User: The target is a bacterial GRAM domain-containing protein: MIHLTHGEDILKEGVANLQKSVETVGGKLYLTNQRLVFRAHALNVQGGVTEIPLAQVCKLTKCWTKLFGVIPLYPNSLAISTHDNAVFRFVLFGRDSWRAAIAERIGTRA

The starting nanobody, numbered sequentially along its chain, is: EVQLVESGGGLVQPGGSLRLSCAASGFTGIIIGSSWVRQAPGKGLEWIGRIDFEGNTHYNPSLESLVTISRDNSKNTLYLQMNSLRAEDTATYYCARLAIIRDSSGYYSFEIVWGQGTTVTVSS

All structures and binding effects here are computed estimates that only experiments could confirm.

In the first round, binder Ile32 in CDR1 rests on target Tyr74, and Ile100 in CDR3 on target Phe93. What do I32L and I100Y do to binding?

Model: They greatly strengthen predicted binding, and this becomes the parent sequence. Both residues keep their partners. Leucine may fit better against target Tyr74, and tyrosine may offer Phe93 a broader surface, but their contributions can't be separated.

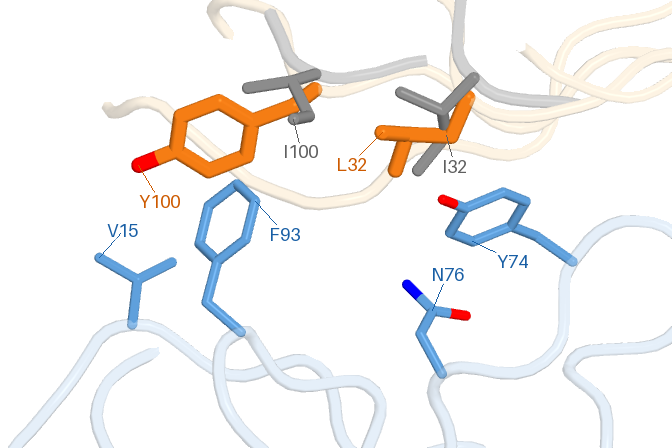
I32L and I100Y near target Tyr74 and Phe93, with old side chains gray, new ones orange and target residues blue. Throughout, dashed lines are the polar contacts of just the one model drawn; the text follows the consensus of the predictions, so the two can differ.

User: Leu32 touches target Tyr74, and Ile112 in CDR3 touches target Leu67 and Leu73. Following L32V and I112T, how does the binder compare with the parent sequence?

Model: It is predicted to bind far worse. Val32 keeps its partner, but Thr112 loses target Leu67, and binder Ser35 loses its hydrogen bond to the target's Pro72 backbone. A small, polar threonine probably suits this leucine patch poorly.

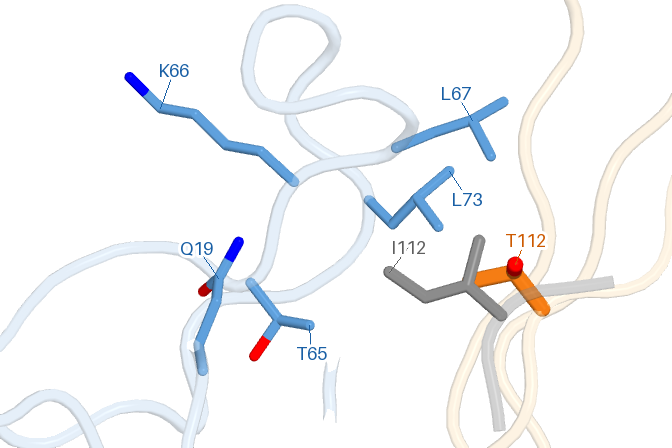
I112T beside target Leu67 and Leu73.

User: Tyr100 meets target Phe93, and Ile112 those same leucines. Would I regret ordering Y100L with I112L?

Model: Probably; modelled binding gets worse. Both keep their partners and Leu112 adds target Thr24, but framework Trp47 loses target Ile71. Shape may matter here as well as hydrophobicity.

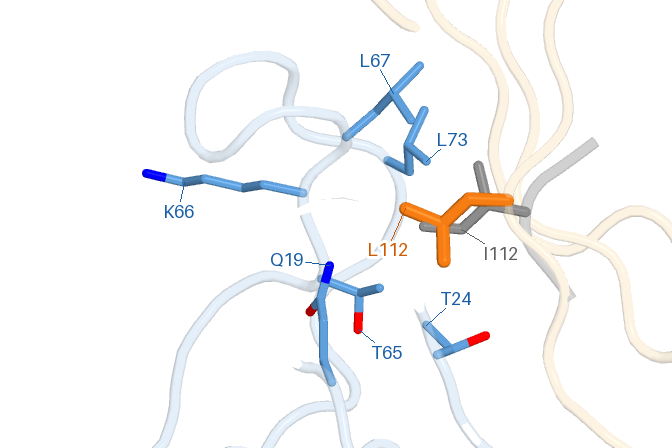
I112L beside target Thr24, Leu67 and Leu73.

User: Leu32 sits on target Tyr74, and Leu98 in CDR3 on target Thr65 and Leu73. Good or bad for binding: L32M with L98G?

Model: Very bad, by prediction. The binder can't be placed reliably, so its new contacts are unknown. Removing the side chain at 98 plausibly leaves a hole in the interface, though methionine may contribute too.

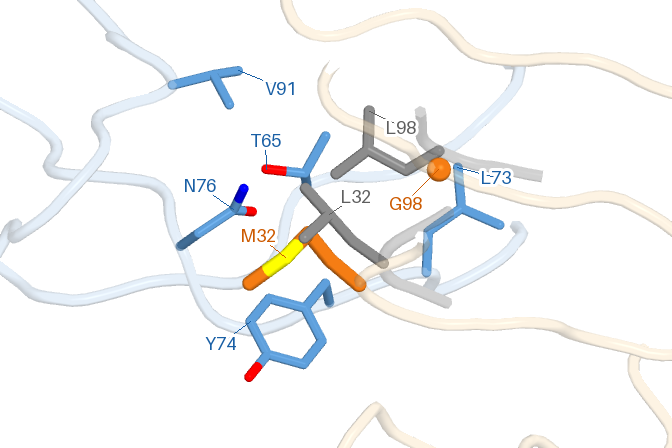
L98G and L32M near target Thr65, Leu73 and Tyr74.

User: Glu54 in CDR2 has no lasting target contact, while Tyr107 in CDR3 touches target His41. What do E54R and Y107N do?

Model: They strengthen predicted binding, and both join the parent sequence. Arg54 also lacks a steady partner, and Asn107 keeps target His41. Binder Leu32 gains target Phe93, while binder Tyr108 gains contact with target Val15 and a backbone hydrogen bond to His41. The benefit may come indirectly, through the loops settling.

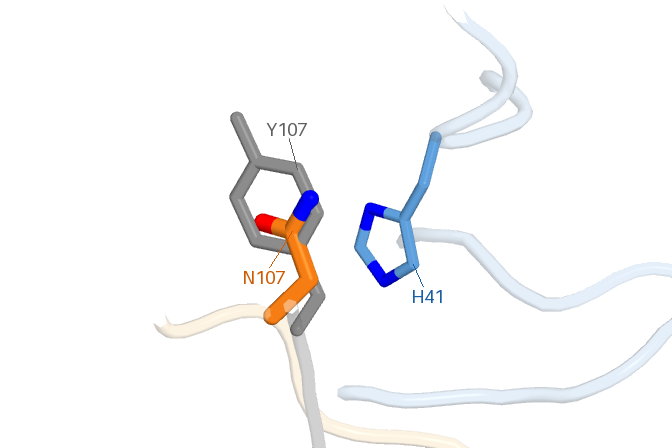
Y107N beside target His41.

User: Phe53 in CDR2 lies against target Tyr74, and Leu98 against target Thr65 and Leu73. How does the binder compare after F53Y and L98T?

Model: Computed binding is far worse than the parent's. The binder shifts, Tyr53 only grazes target Tyr74, and Thr98 loses target Thr65. Binder Tyr100 gains hydrogen bonds to target Asn76 and the Leu92 backbone, but binder Ser35 loses its own. The new bonds apparently don't make up for disrupted packing.

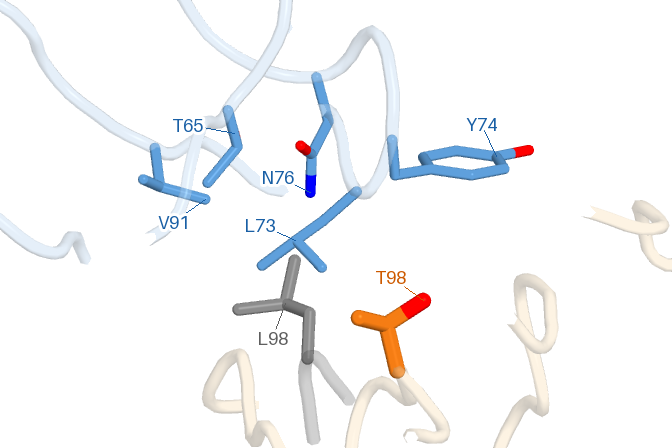
L98T near target Thr65 and Leu73.

User: Arg50 in CDR2 leans on target Trp64. Phe110 in CDR3 nestles among target Val15, Ala16, Asn17, Val91, Leu92 and Phe93. Would I regret R50L with F110I?

Model: Probably; predicted binding gets much worse. Leu50 adds target Pro72, but Ile110 loses target Ala16 and Phe93, though its backbone still hydrogen-bonds to Asn17. Isoleucine likely can't fill the ring's space.

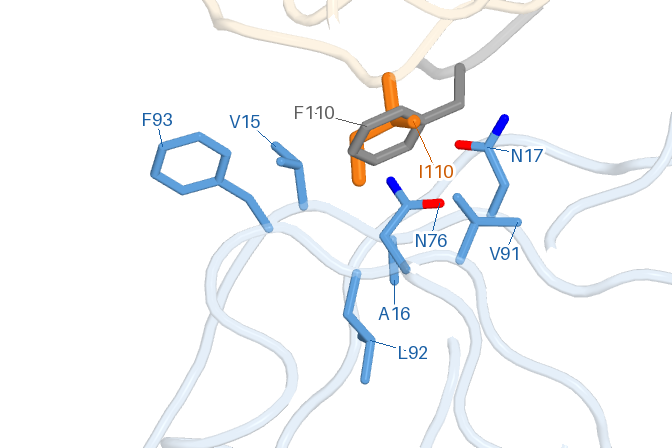
F110I among target Ala16, Asn17 and Phe93.

User: Leu32 spans target Tyr74 and Phe93, and Tyr100 shares the latter. Good or bad: L32T with Y100V?

Model: Bad, with a large predicted loss. Thr32 only brushes target Tyr74, Val100 keeps target Phe93, and binder Phe110 loses target Val15. The shorter side chains probably cover the target's rings poorly.

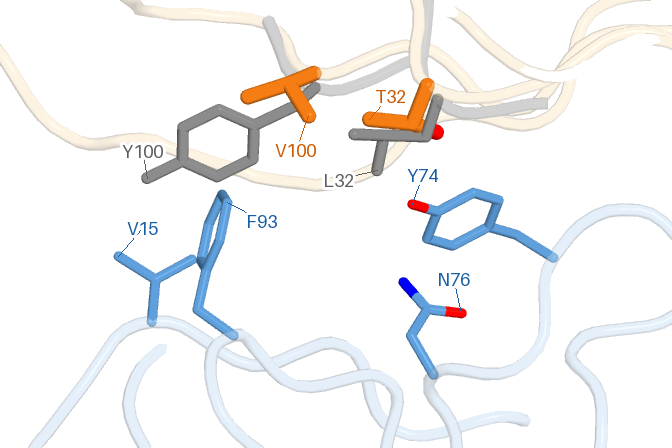
L32T and Y100V near target Tyr74 and Phe93.

User: Asn107 touches target His41, and Phe110 fills the site between target Val15 and Phe93. What do N107T and F110I do?

Model: They sharply weaken modelled binding. Thr107 has no steady partner, and both Ile110 and binder Leu32 lose target Phe93. Two large losses sharing F110I suggest that the ring matters, although neither isolates it.

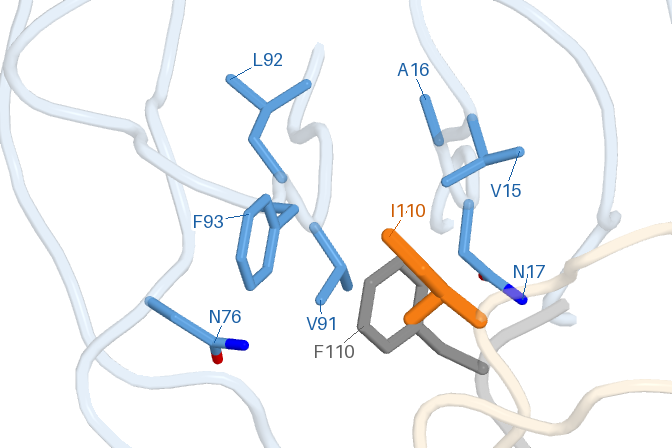
F110I among target Val15, Val91 and Phe93.

User: Ala99 has no regular target contact, and Tyr100 rests on target Phe93. How does the binder compare following A99V and Y100L?

Model: It is expected to bind far worse than the parent sequence. Val99 finds no partner, and Leu100 keeps target Phe93, but binder Leu32 loses it. Leucine again seems a poor substitute for tyrosine, and valine's branching might also strain the loop.

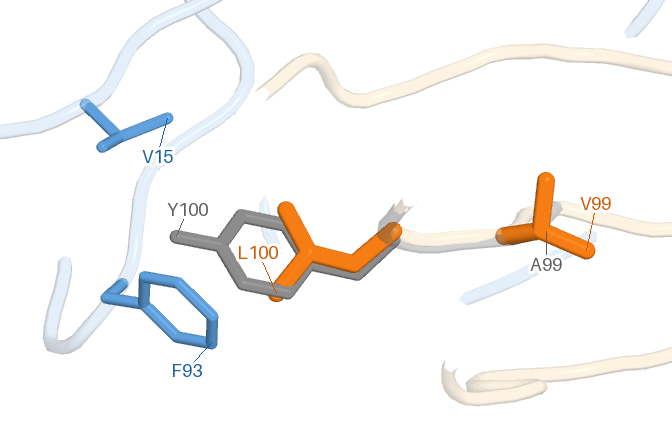
Y100L and A99V with target Val15 and Phe93.

User: Leu32 contacts target Tyr74 and Phe93, and Asn107 target His41. Is L32I with N107R an order I'd regret?

Model: Probably; computed binding gets worse. Ile32 keeps both partners, and Arg107 even adds a hydrogen bond to the target's His41 backbone. The contacts don't explain this loss.

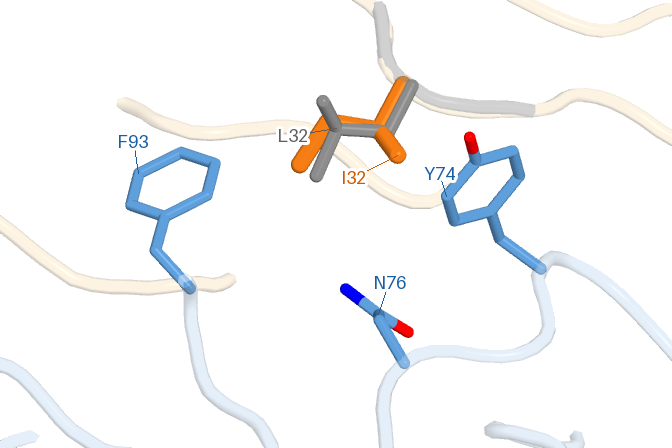
L32I beside target Tyr74 and Phe93.

User: Arg50 touches target Trp64, while Ala96 just grazes target Leu67 and Leu73. Good or bad: R50L with A96L?

Model: Bad, according to the prediction. Leu96 remains marginal, Leu50 adds target Pro72 and Leu73, and binder His58 reaches target Trp64. Extra contacts need not help: perhaps arginine's flat, charged group suits the tryptophan ring better than leucine does.

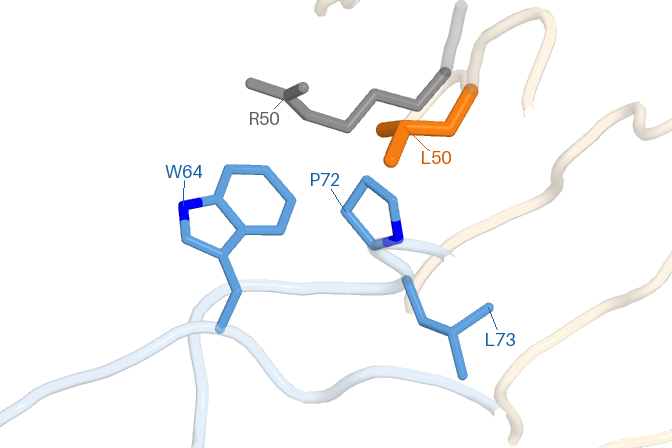
R50L near target Trp64, Pro72 and Leu73.

User: Ser34 in CDR1 brushes target Leu73, and Phe53 sits against target Tyr74. What do S34R and F53T do?

Model: They weaken predicted binding. Neither new residue holds a target contact, and binder Ser35 loses its bond to target Pro72. Threonine may reach too little of target Tyr74, while bulky arginine may disturb CDR1.

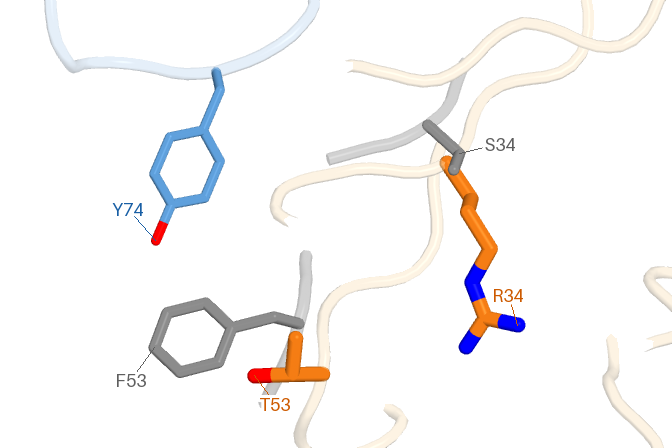
F53T and S34R with target Tyr74.

User: With Phe53 on target Tyr74 and Phe110 between target Val15 and Phe93, how do F53E and F110Y compare with the parent sequence?

Model: Modelled binding is far worse. Glu53 hydrogen-bonds to target Tyr74, and Tyr110 to the target's Phe93 backbone. However, Tyr110 loses target Ala16, and binder Leu32 and Tyr100 both lose target Phe93. Accommodating the added hydroxyl may pry that cluster apart.

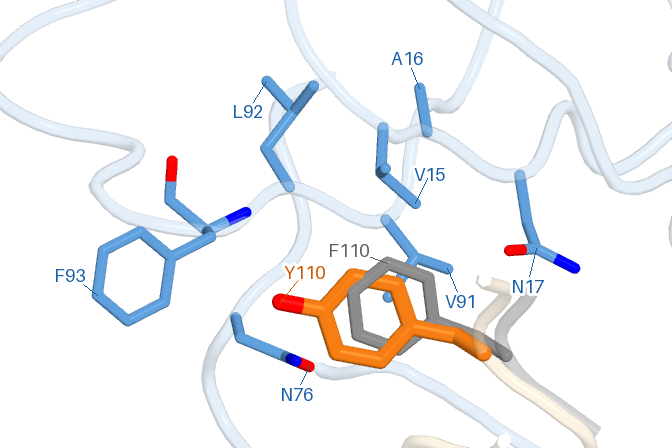
F110Y among target Ala16, Asn17 and Phe93.

User: Phe53 meets target Tyr74, and Ile112 target Leu67 and Leu73. Would I regret F53T with I112V?

Model: Probably; binding is predicted to decline. Thr53 scarcely reaches target Tyr74, while Val112 keeps both leucines. Each smaller side chain likely buries less surface.

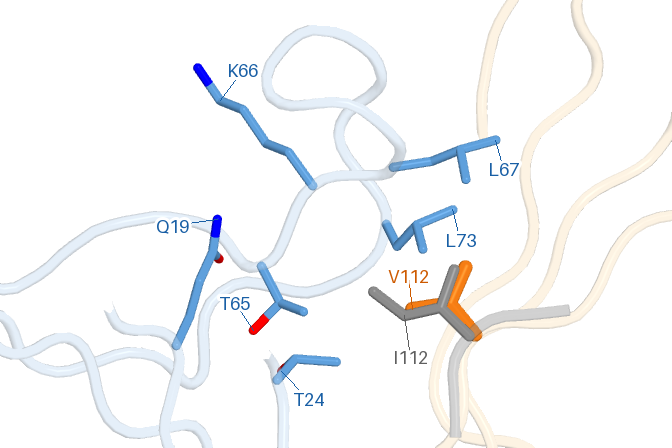
I112V beside target Leu67 and Leu73.

User: Gly33 in CDR1 lightly touches target Leu73 and Tyr74, and Tyr100 lies on target Phe93. Good or bad: G33V with Y100W?

Model: Very bad for computed binding. Val33 now presses on both its neighbours and Trp100 adds target Val15. Yet binder Ser35 loses its hydrogen bond, Leu98 loses target Leu73, and Tyr108 loses target Val15. The added bulk seems to displace existing contacts.

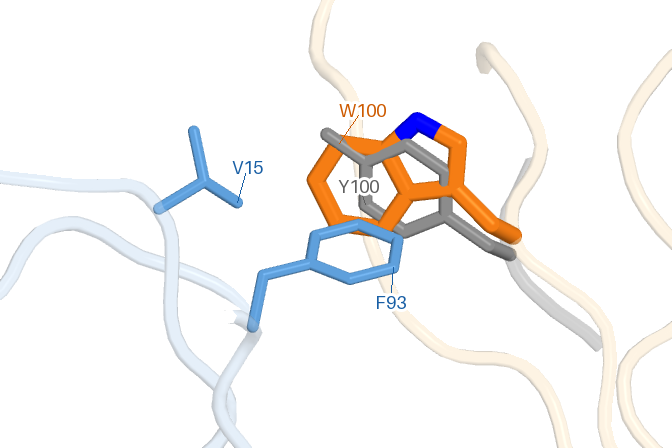
Y100W near target Val15 and Phe93.

User: Gly33 skims target Leu73 and Tyr74. Tyr108 touches target Val15, and its backbone bonds to target His41. What do G33E and Y108N do?

Model: They greatly weaken predicted binding, and no reliable bound arrangement emerges. Crowding a charge against a hydrophobic surface could be responsible, as could losing the tyrosine ring.

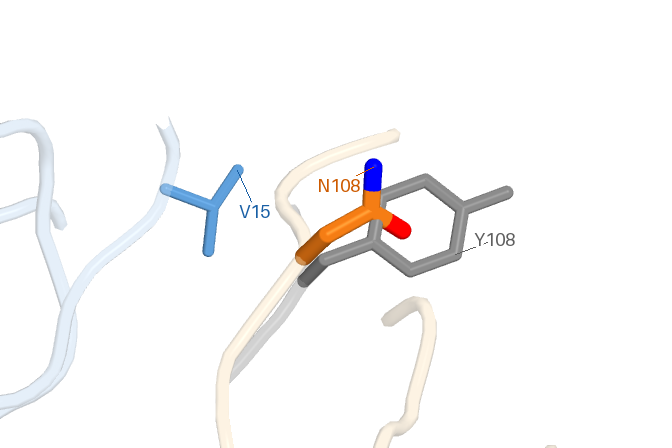
Y108N with target Val15.

User: Phe53 rests on target Tyr74, and Ala99 has no steady partner. Following F53D and A99L, how does the binder compare?

Model: It is predicted to bind better, and it becomes the parent sequence. Asp53 still touches target Tyr74 and adds a hydrogen bond to it. Leu99 has no lasting target contact, but binder Leu98 gains target Tyr74 and Ile112 gains target Thr65. The new bond may help, or Leu99 may settle CDR3. Glu53 also makes such a bond in a much poorer design, so the bond alone guarantees nothing.

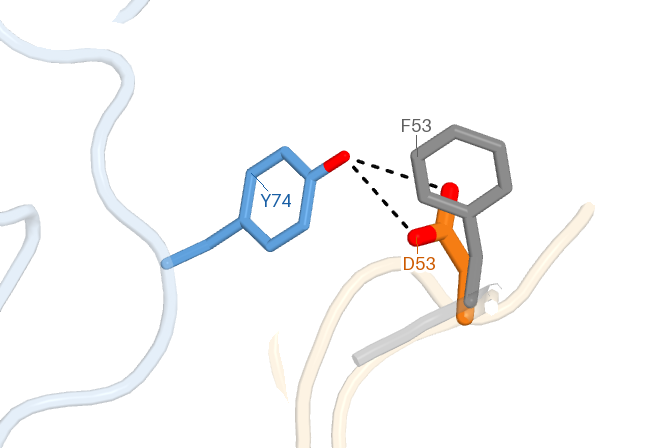
F53D beside target Tyr74.

User: Leu32 spans target Tyr74 and Phe93, and Tyr108 contacts target Val15 and His41. Would I regret L32F with Y108T?

Model: Probably; modelled binding gets worse. Phe32 keeps both partners, and Thr108 keeps the backbone bond to target His41 but loses Val15. That lost packing is a plausible cause, though phenylalanine may also fit less well.

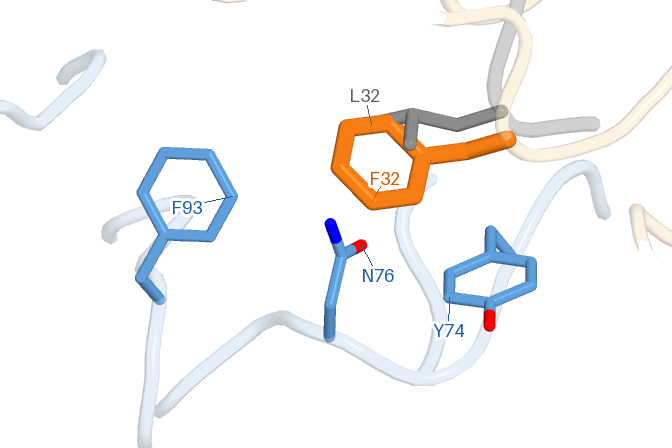
L32F beside target Tyr74 and Phe93.

User: Which design ranks best overall?

Model: The one carrying I32L, F53D, E54R, A99L, I100Y and Y107N. It is predicted to bind far better than the start, with a confidently modelled interface.

Its sequence is: EVQLVESGGGLVQPGGSLRLSCAASGFTGIILGSSWVRQAPGKGLEWIGRIDDRGNTHYNPSLESLVTISRDNSKNTLYLQMNSLRAEDTATYYCARLLYIRDSSGNYSFEIVWGQGTTVTVSS

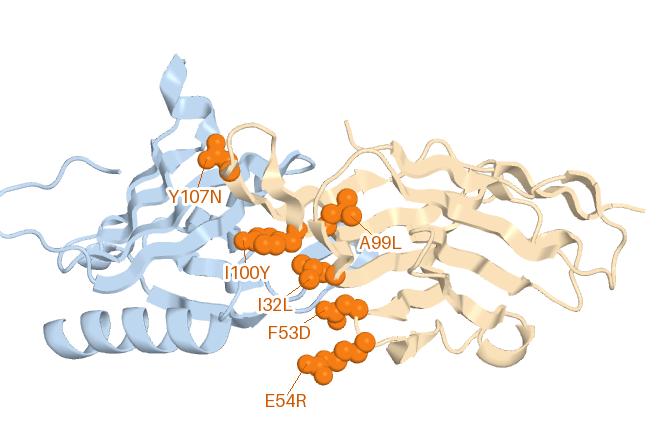
The final complex, with the target pale blue, the binder pale orange and side chains that differ from the start as orange spheres.

User: What does this target want from a binder?

Model: The predictions favor closely fitted hydrophobic side chains, though paired changes make each position's preference an inference. Binder Phe110 fills the site between target Val15 and Phe93, Tyr100 covers target Phe93, and Leu32 bridges that ring and target Tyr74. Binder Leu98 and Ile112 cover the patch around target Thr65 and Leu73. Framework Val37, Leu45, Trp47 and Trp114, never varied here, extend the interface over target Leu67, Phe68, Ile71 and Pro72.

Around that core, the favored design places Arg50 on target Trp64 and Tyr108 on target Val15, with hydrogen bonds from Asp53 to target Tyr74 and from Ser35 to the target's Pro72 backbone.

The predictions argue against smaller or polar residues at binder positions 32, 98 and 112, against replacing Tyr100 or Phe110, even with the other aromatics tried, and against bulk at Gly33. They generally favor preserving the existing packing over adding contacts that disturb it.